The target is a bacterial CdiI immunity protein domain-containing protein.

Target sequence: MGLLYPTMRRELFEYLEWLSRAPSPSSEKDQEMVDHVVHFFFDDTGLADDPLRAVGAFLYDRQEAVAVARVVAEIDQILLRYGTERPNRFYLQAPEWAELTRLAGDTYRRLVTSDTALEES

Starting nanobody, numbered sequentially along the chain: EVQLVESGGGLVRAGGSLRLSCAASLRPFDFPRRAFGWFRQDPGKEREFVAAIRGILGVTSYPDSVKGRFTISKDNARNAVYLQMNNLKPEDTAVYYCAVISSRGLRRSEYYYWGQGTQVTVSS

Predicted starting complex, target first:
């Protein structure tokens, strides 16, 4: 039942929680976080390629992998629509960011529920 | 080498439907794990994202302009990608391209293998 990389699961929580908050496009901190979040999902973890490989590593099951895959797909649709080279403020202002916020919130709560259930069992 | 061949385009009246197909003639790579997309282009304009399907889980995404009307799907056994287009409008007129989508990140050059395209014309 233990995950191989619990530290990476904590990082995932932090990025999902940040994504779930209403964006502040004029905030330099929020603009920088766009870089960190995209790096995490697309570069650091391989979640953009195949989130099923994270099952057992820092995801518990296929349901969590599907939820994460939807967050990745929403990030990617923004990048496919607008390109990858806009200023980060642009992405935070994009209408599609609202759905990303909602999906990230739902995904965050799913992962927290999984952790809580396992701790109490 | 990846080769993509689109088919199924044609002339249709507004409100009609078309189903586009994309045959991937490719070896060796892992078709089920790859991301695929449909894009369209009017003459003199940049290509516009229309639909994507990503990875083994088959997660799809669409811009608002086609959401609810267009459906991307794939058949892993046939190495084929499809675009079902319903309730077509004159503004959907374009050349439609199938593409293999590379993993994306910020400030990265996009890398696609593109098909030759198939014309869709929607008459009023």
């Amino acid at each position: 039942m233990g995950l191989l990389y619990p530290t990476m699961r904590r990082e995932l929580f932090e990025y999902l929680e940040w994504l779930s908050r209403a964006p502040s496009p004029s905030s330099e901190k929020d603009q920088e976080m766009v870089d960190h979040v995209v790096h995490f999902f697309f570069d650091d973890t391989g979640l953009a390629d195949d989130p099923l490989r994270a099952v057992g590593a820092f995801l518990y099951d296929r349901q969590e992998a599907v939820a994460v895959a939807r967050v990745v797909a929403e990030i990617d649709q923004i990048l496919l629509r607008y390109g990858t080279e806009r200023p980060n403020r642009f992405y935070l202002q994009a209408p599609e960011w609202a759905e990303l916020t909602r999906l990230a919130g739902d995904t965050y709560r799913r992962l927290v529920t999984s952790d809580t259930a396992l701790e109490e069992s | 080498e990846v080769q993509l061949v689109e088919s199924g385009g044609g002339l249709v009246r507004a409100g009609g439907s078309l189903r586009l197909s994309c045959a991937a003639s490719l070896r060796p790579f892992d078709f089920p794990r790859r991301a695929f997309g449909w894009f369209r282009q009017d003459p003199g304009k940049e290509r516009e994202f229309v639909a994507a399907i990503r990875g083994i889980l088959g997660v799809t995404s669409y811009p608002d302009s086609v959401k609810g009307r267009f459906t991307i799907s794939k058949d892993n056994a046939r190495n084929a990608v499809y675009l079902q287009m319903n309730n077509l409008k004159p503004e959907d007129t374009a050349v439609y391209y199938c593409a293999v989508i590379s993993s994306r990140g910020l400030r990265r050059s996009e890398y696609y293998y593109w098909g030759q395209g198939t014309q869709v014309t929607v008459s009023s």

All structures and binding outcomes described here are computed predictions, not measurements.

## Design 1: the middle of CDR3

What do p.Gly105Phe, p.Leu106Met and p.Arg107Tyr do to the starting nanobody? Gly105 grazes the target, Leu106 packs against target Val34, Asp35, Val38 and Tyr91, and Arg107 hydrogen-bonds to target Thr84 and Asn88.

The modelled interface deteriorates sharply, with no reliable binding arrangement. Added aromatic bulk may crowd the loop, though no single mutation can be blamed.

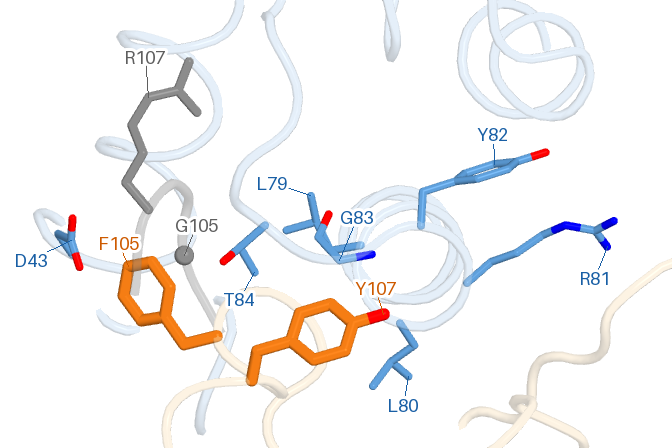
Mutations p.Gly105Phe and p.Arg107Tyr, overlaid on the earlier pose near target Asp43, Leu79 and Thr84, with old side chains gray, new ones orange and target residues blue. Dashes in these pictures mark polar contacts in a single prediction; the discussion ignores those that don't recur across predictions.

## Design 2: aspartates and a histidine

How does the nanobody fare with p.Arg54Asp, p.Ser103His and p.Tyr112Asp? In CDR2, Arg54 forms a salt bridge with target Asp76. In CDR3, Ser103 hydrogen-bonds to target Asp49 and Tyr112 rests on target Leu80.

A large deterioration follows, and the modelled placement becomes uncertain. Asp54 would probably repel target Asp76, while Asp112 is a poor chemical match for leucine.

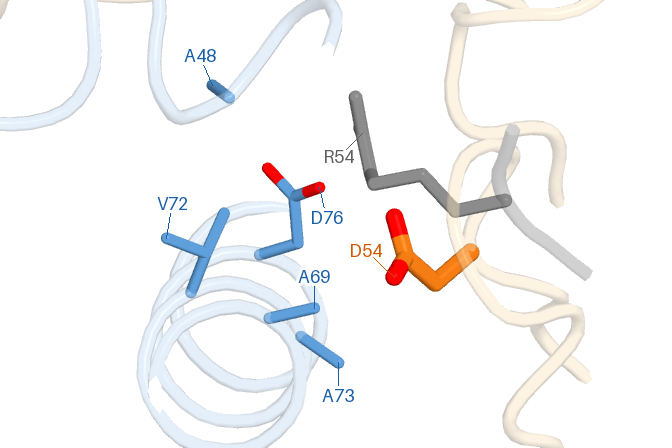
Mutation p.Arg54Asp near target Ala48, Val72 and Asp76.

## Design 3: positions 104 and 110

What happens with p.Arg104Tyr and p.Glu110Ser in CDR3? Arg104 only brushes target Phe42, as Glu110 does target Leu79 and Gly83.

The modelled interface holds about level, so the starting nanobody remains the working design. Tyr104 packs against target Phe42, Leu79 and Thr84 and hydrogen-bonds to target Asp76. These gains may be offset by the hydrogen bonds that binder Arg54 and Arg107 lose to the target backbone.

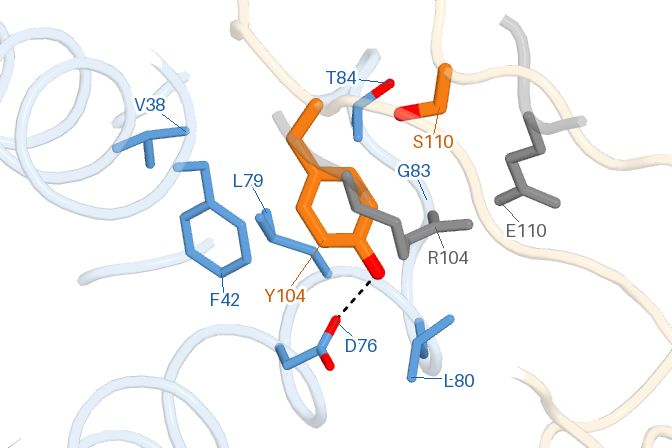
Mutations p.Arg104Tyr and p.Glu110Ser near target Phe42, Asp76, Leu79 and Thr84.

## Design 4: aromatic rings in CDR3

What if p.Arg104Tyr comes with p.Ile101Phe instead? Ile101 lies against target Leu80, while Arg104 makes little contact.

This time the modelled interface deteriorates. Phe101 still meets target Leu80, but Tyr104 merely skims target Phe42 and Asp43, and binder Arg54 loses its hydrogen bond to target Ala48. The tyrosine's fit seems to depend on its neighbours.

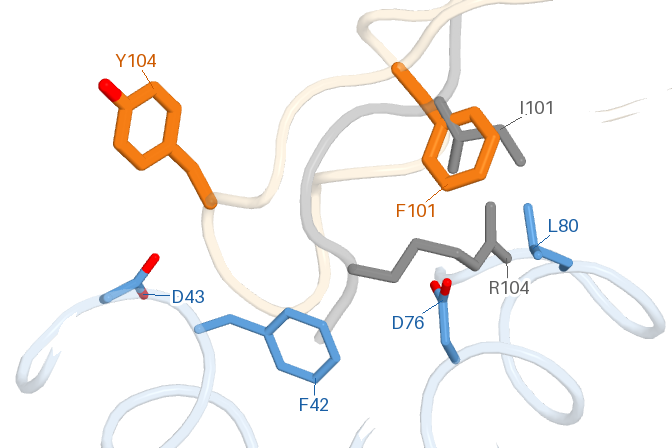
Mutations p.Arg104Tyr and p.Ile101Phe near target Phe42, Asp43 and Leu80, with the old binder overlaid on the new pose.

## Design 5: CDR1 and CDR2

What is the effect of p.Arg33Leu with p.Leu57Tyr? Arg33 in CDR1 pairs with target Asp50 but also lies near the like-charged target Arg53. Leu57 in CDR2 nestles against target Leu52, Ala65 and Val66.

The modelled interface deteriorates greatly, and no dependable pose emerges. Leucine cannot keep the salt bridge, and tyrosine may be too large for that hydrophobic patch.

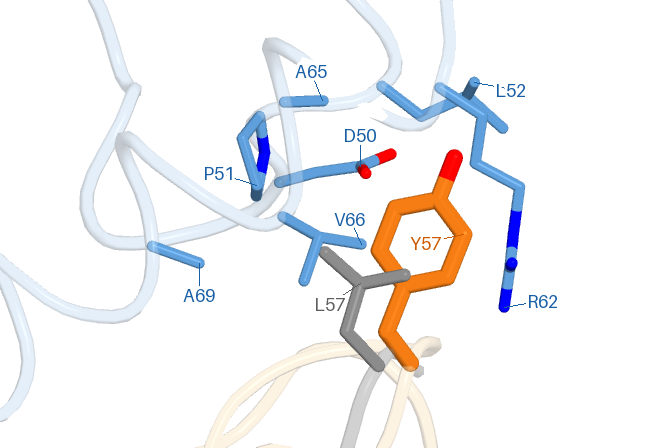
Mutation p.Leu57Tyr near target Leu52, Ala65 and Val66.

## Design 6: neighbouring serines

What comes of p.Ser102Thr and p.Ser103Leu in CDR3? Ser102 has no lasting target contact, and Ser103 hydrogen-bonds to target Asp49.

The modelled interface improves, and this becomes the working design. Leu103 gives up the hydrogen bond and packs against target Phe42, Leu79 and Thr84, while Thr102 makes no steady contact. Covering this largely nonpolar surface is the likely benefit, although the mutations are not tested separately.

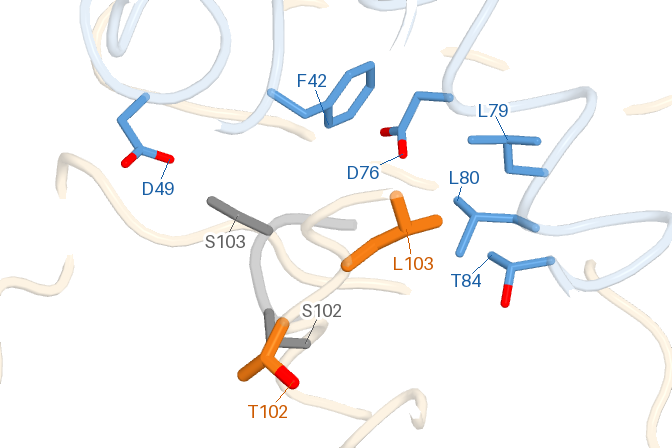
Mutations p.Ser103Leu and p.Ser102Thr near target Phe42, Asp49, Leu79 and Thr84.

## Design 7: positions 101, 104 and 111

How does the new working design respond to p.Ile101Phe, p.Arg104Tyr and p.Tyr111Ser? Ile101 touches target Leu80, Arg104 now forms a salt bridge with target Asp49, and Tyr111 has no consistent target partner.

The modelled interface deteriorates severely, leaving the nanobody's position in doubt. Removing the salt bridge may contribute, as may reshaping CDR3 at several points.

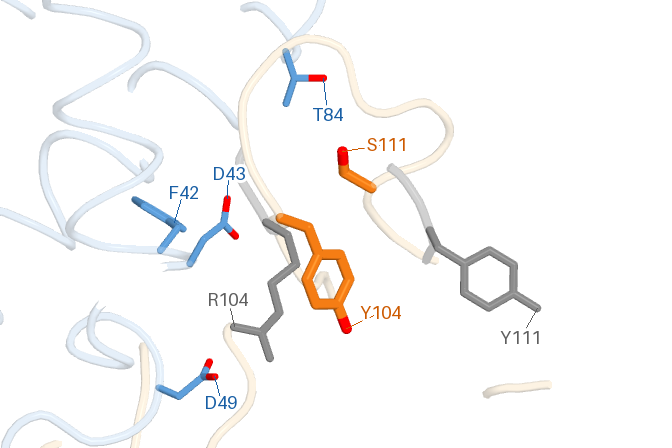
Mutations p.Arg104Tyr and p.Tyr111Ser near target Phe42, Asp43 and Asp49.

## Design 8: positions 56 and 106

What follows from p.Ile56Ser and p.Leu106Ile? Ile56 in CDR2 contacts target Asp50 and Leu52. Leu106 sits among target residues including Val34, Val38, Leu79 and Tyr91.

The deterioration is large, with no convincing modelled complex. Serine offers less nonpolar surface, and isoleucine, branching closer to the backbone, may not fit where leucine does. Either could be responsible.

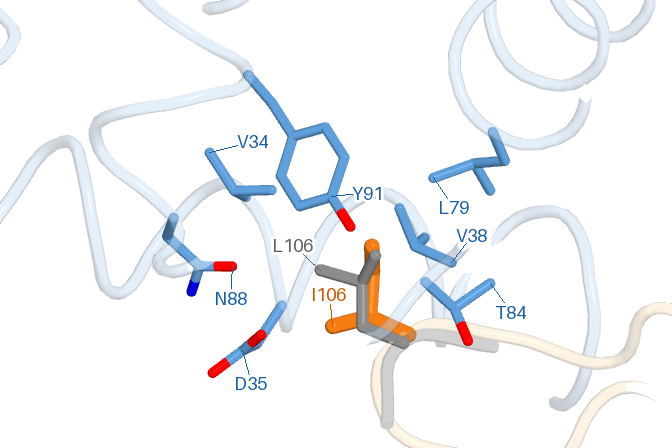
Mutation p.Leu106Ile near target Val34, Val38, Leu79 and Tyr91.

## Design 9: positions 101, 104 and 110

What about p.Ile101Phe and p.Arg104Tyr with p.Glu110Ser? Ile101 meets target Leu80, Arg104 pairs with target Asp49, and Glu110 now hydrogen-bonds to the backbone of target Thr84.

Here the modelled interface deteriorates. Tyr104 settles on target Phe42, while binder Leu103 loses its packing on target Phe42, Leu79 and Thr84. The tyrosine may be competing with the leucine for one patch, besides giving up the salt bridge.

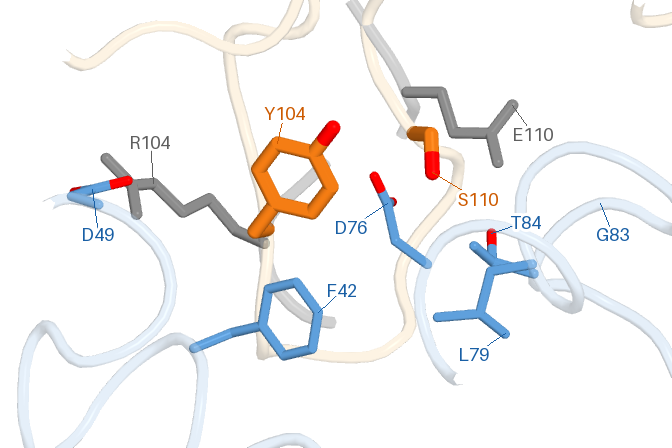
Mutations p.Arg104Tyr and p.Glu110Ser near target Phe42, Asp49, Leu79 and Thr84.

## Design 10: arginines in CDR1 and CDR3

Where do p.Arg33Lys and p.Arg108Leu lead? Arg33 forms a salt bridge with target Asp50, and Arg108 with target Asp43.

The pair makes the modelled interface deteriorate. Lys33 preserves its salt bridge, though with less packing, whereas Leu108 only grazes target His39. Losing the positive partner for target Asp43 is a plausible cause.

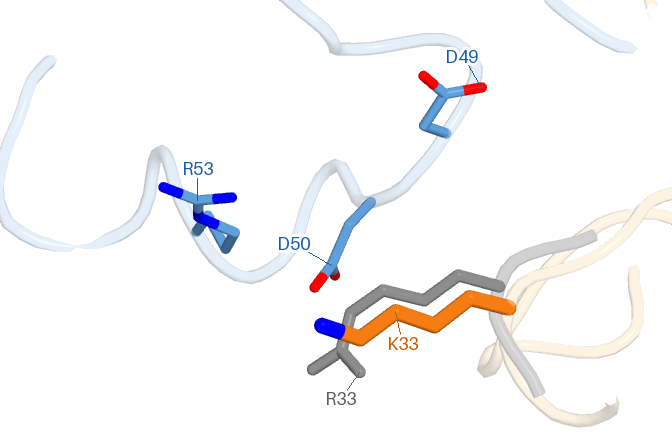
Mutation p.Arg33Lys near target Asp49, Asp50 and Arg53.

## Design 11: positions 54 and 105

How do p.Arg54Gln and p.Gly105Asp play out? Arg54 lies against target Phe42 and Ala48 and pairs with target Asp76. Gly105 lightly touches target Val38, His39 and Thr84.

The modelled interface deteriorates drastically, and the pose can no longer be trusted. Neutral glutamine cannot form the salt bridge, and aspartate adds bulk and charge where the loop may need glycine's compactness.

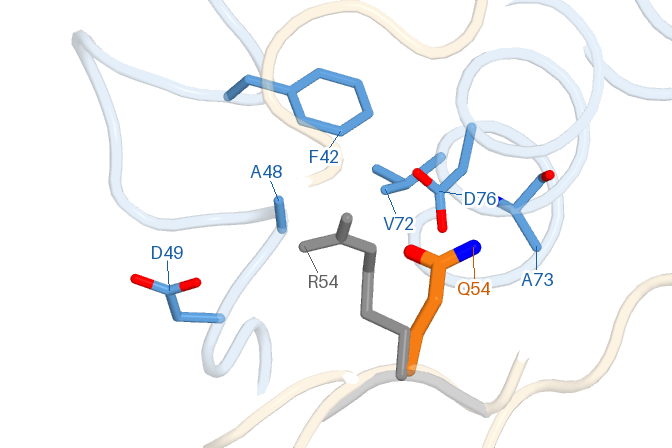
Mutation p.Arg54Gln, overlaid on the earlier pose near target Phe42, Ala48 and Asp76.

## Design 12: the flanks of CDR3

What results from combining p.Ile101Phe, p.Glu110Ser and p.Tyr111Ser? Ile101 packs against target Leu80, Glu110 hydrogen-bonds to target Thr84, and Tyr111 has no steady contact.

The modelled interface improves greatly, and all three mutations enter the working design. Phe101 stays on target Leu80, and the serines make little or no contact. Elsewhere, binder Arg54 regains its hydrogen bond to target Ala48 and reaches target Val72, while binder Arg33 loses its salt bridge.

These contacts do not fully explain the gain. Each mutation also occurs in designs that deteriorate, but those all carry Tyr104, so keeping Arg104 may matter to this combination.

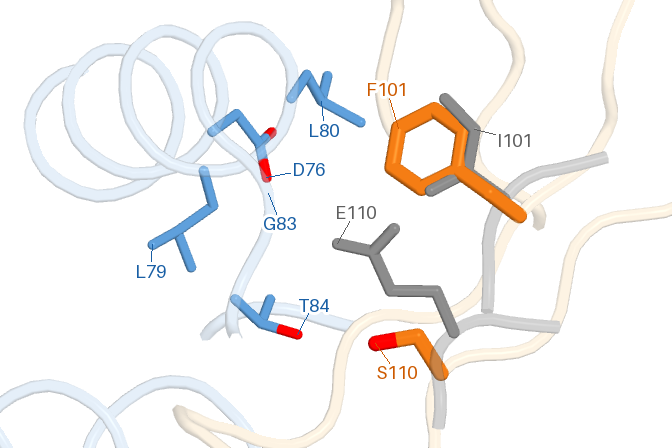
Mutations p.Glu110Ser and p.Ile101Phe near target Leu79, Leu80 and Thr84.

## Design 13: smaller side chains

What happens when p.Val59Ala joins the reversions p.Phe101Ile and p.Leu103Ser? Val59 in CDR2 rests on target Ala69 and Arg70, Phe101 on target Leu80, and Leu103 on target Phe42, Leu79 and Leu80.

A steep deterioration of the modelled interface results. Ile101 still reaches target Leu80, but Ala59 retains only target Ala69 and Ser103 has no stable contact. The loss of nonpolar packing is the likely reason, consistent with design 6.

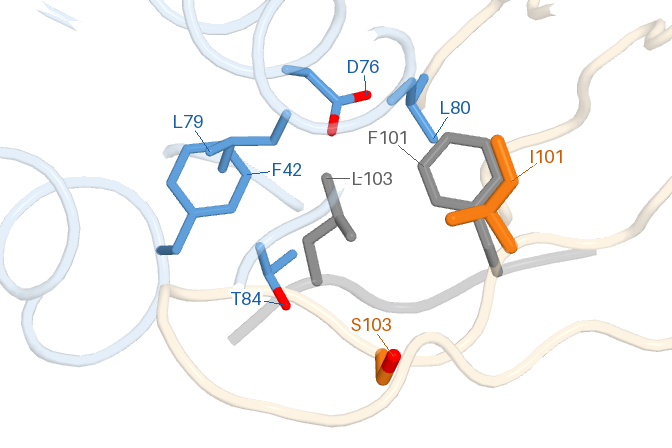
Mutations p.Leu103Ser and p.Phe101Ile near target Phe42, Leu79 and Leu80.

## Design 14: positions 54 and 101

How does the working design take p.Arg54Tyr and p.Phe101Leu? Arg54 pairs with target Asp76, hydrogen-bonds to target Ala48 and touches target Val72. Phe101 contacts target Leu80.

The modelled interface deteriorates substantially. Leu101 keeps its contact, while Tyr54 lies against target Ala73, Asp76 and Gln77 without arginine's polar bonds. Binder Leu103 also leaves target Phe42 and Leu79. Extra aromatic surface apparently does not replace the charge pairing.

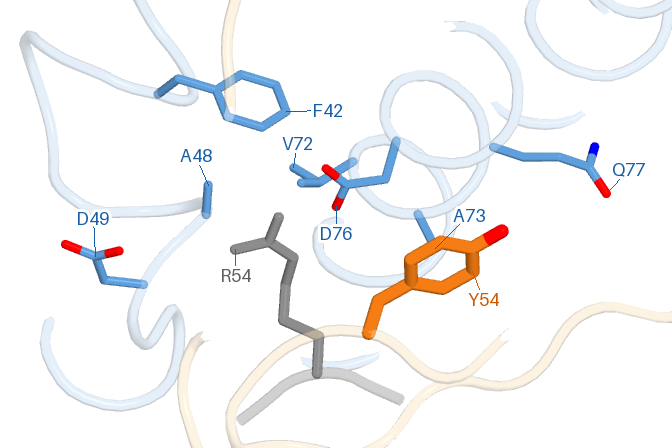
Mutation p.Arg54Tyr near target Ala48, Ala73, Asp76 and Gln77.

## Design 15: positions 103, 105 and 107

What do p.Leu103Asn, p.Gly105Asp and p.Arg107Leu bring? Leu103 covers target Phe42, Leu79 and Leu80, and Gly105 skims target Val38 and Thr84. Arg107 now pairs with target Asp35 and hydrogen-bonds to target Thr84, Arg86 and Asn88.

The modelled interface deteriorates heavily, with no credible pose. Asparagine probably suits the nonpolar patch poorly, and leucine cannot reproduce arginine's side-chain bonds, but the effects cannot be separated.

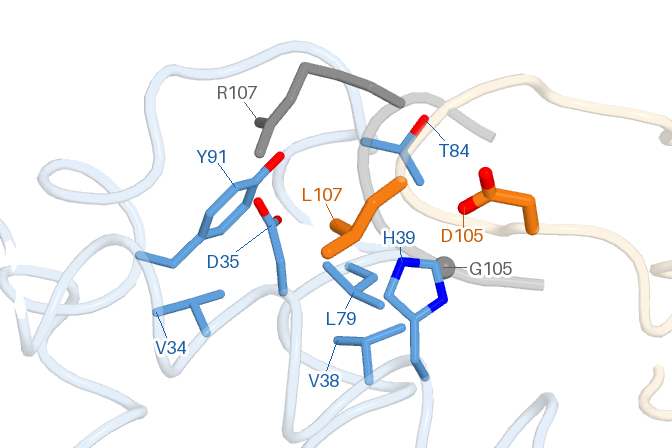
Mutations p.Arg107Leu and p.Gly105Asp near target Asp35, Val38 and Thr84.

## What the predictions favor

Design 12 is the best overall, carrying p.Ile101Phe, p.Ser102Thr, p.Ser103Leu, p.Glu110Ser and p.Tyr111Ser. Its interface is confidently modelled and greatly improved over the start.

Final sequence: EVQLVESGGGLVRAGGSLRLSCAASLRPFDFPRRAFGWFRQDPGKEREFVAAIRGILGVTSYPDSVKGRFTISKDNARNAVYLQMNNLKPEDTAVYYCAVFTLRGLRRSSSYYWGQGTQVTVSS

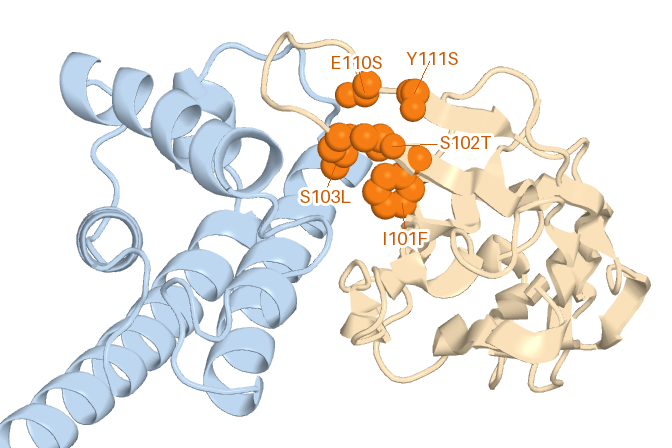
The final complex, with the target pale blue, the binder pale orange and side chains that differ from the start as orange spheres.

The predictions favor nonpolar coverage of target Phe42, Leu79 and Leu80, supplied by binder Leu103 and, around target Leu80, by binder Phe39, Phe49, Phe101 and Tyr112. Binder Leu106 suits target Val38 and Tyr91, while binder Ile56, Leu57 and Val59 cover the surface around target Leu52, Val66 and Ala69.

They also favor positive side chains facing the target's aspartates: binder Arg54 for Asp76, Arg107 for Asp35 and Arg108 for Asp43. Binder Arg33's salt bridge appears dispensable. Small serines at binder positions 110 and 111 work alongside Phe101 and Arg104.

Because every design changes several residues, the cautions are inferences. The models argue against replacing binder Arg54, Arg107 or Arg108, enlarging Gly105, making position 103 polar, or placing Tyr104 beside Leu103.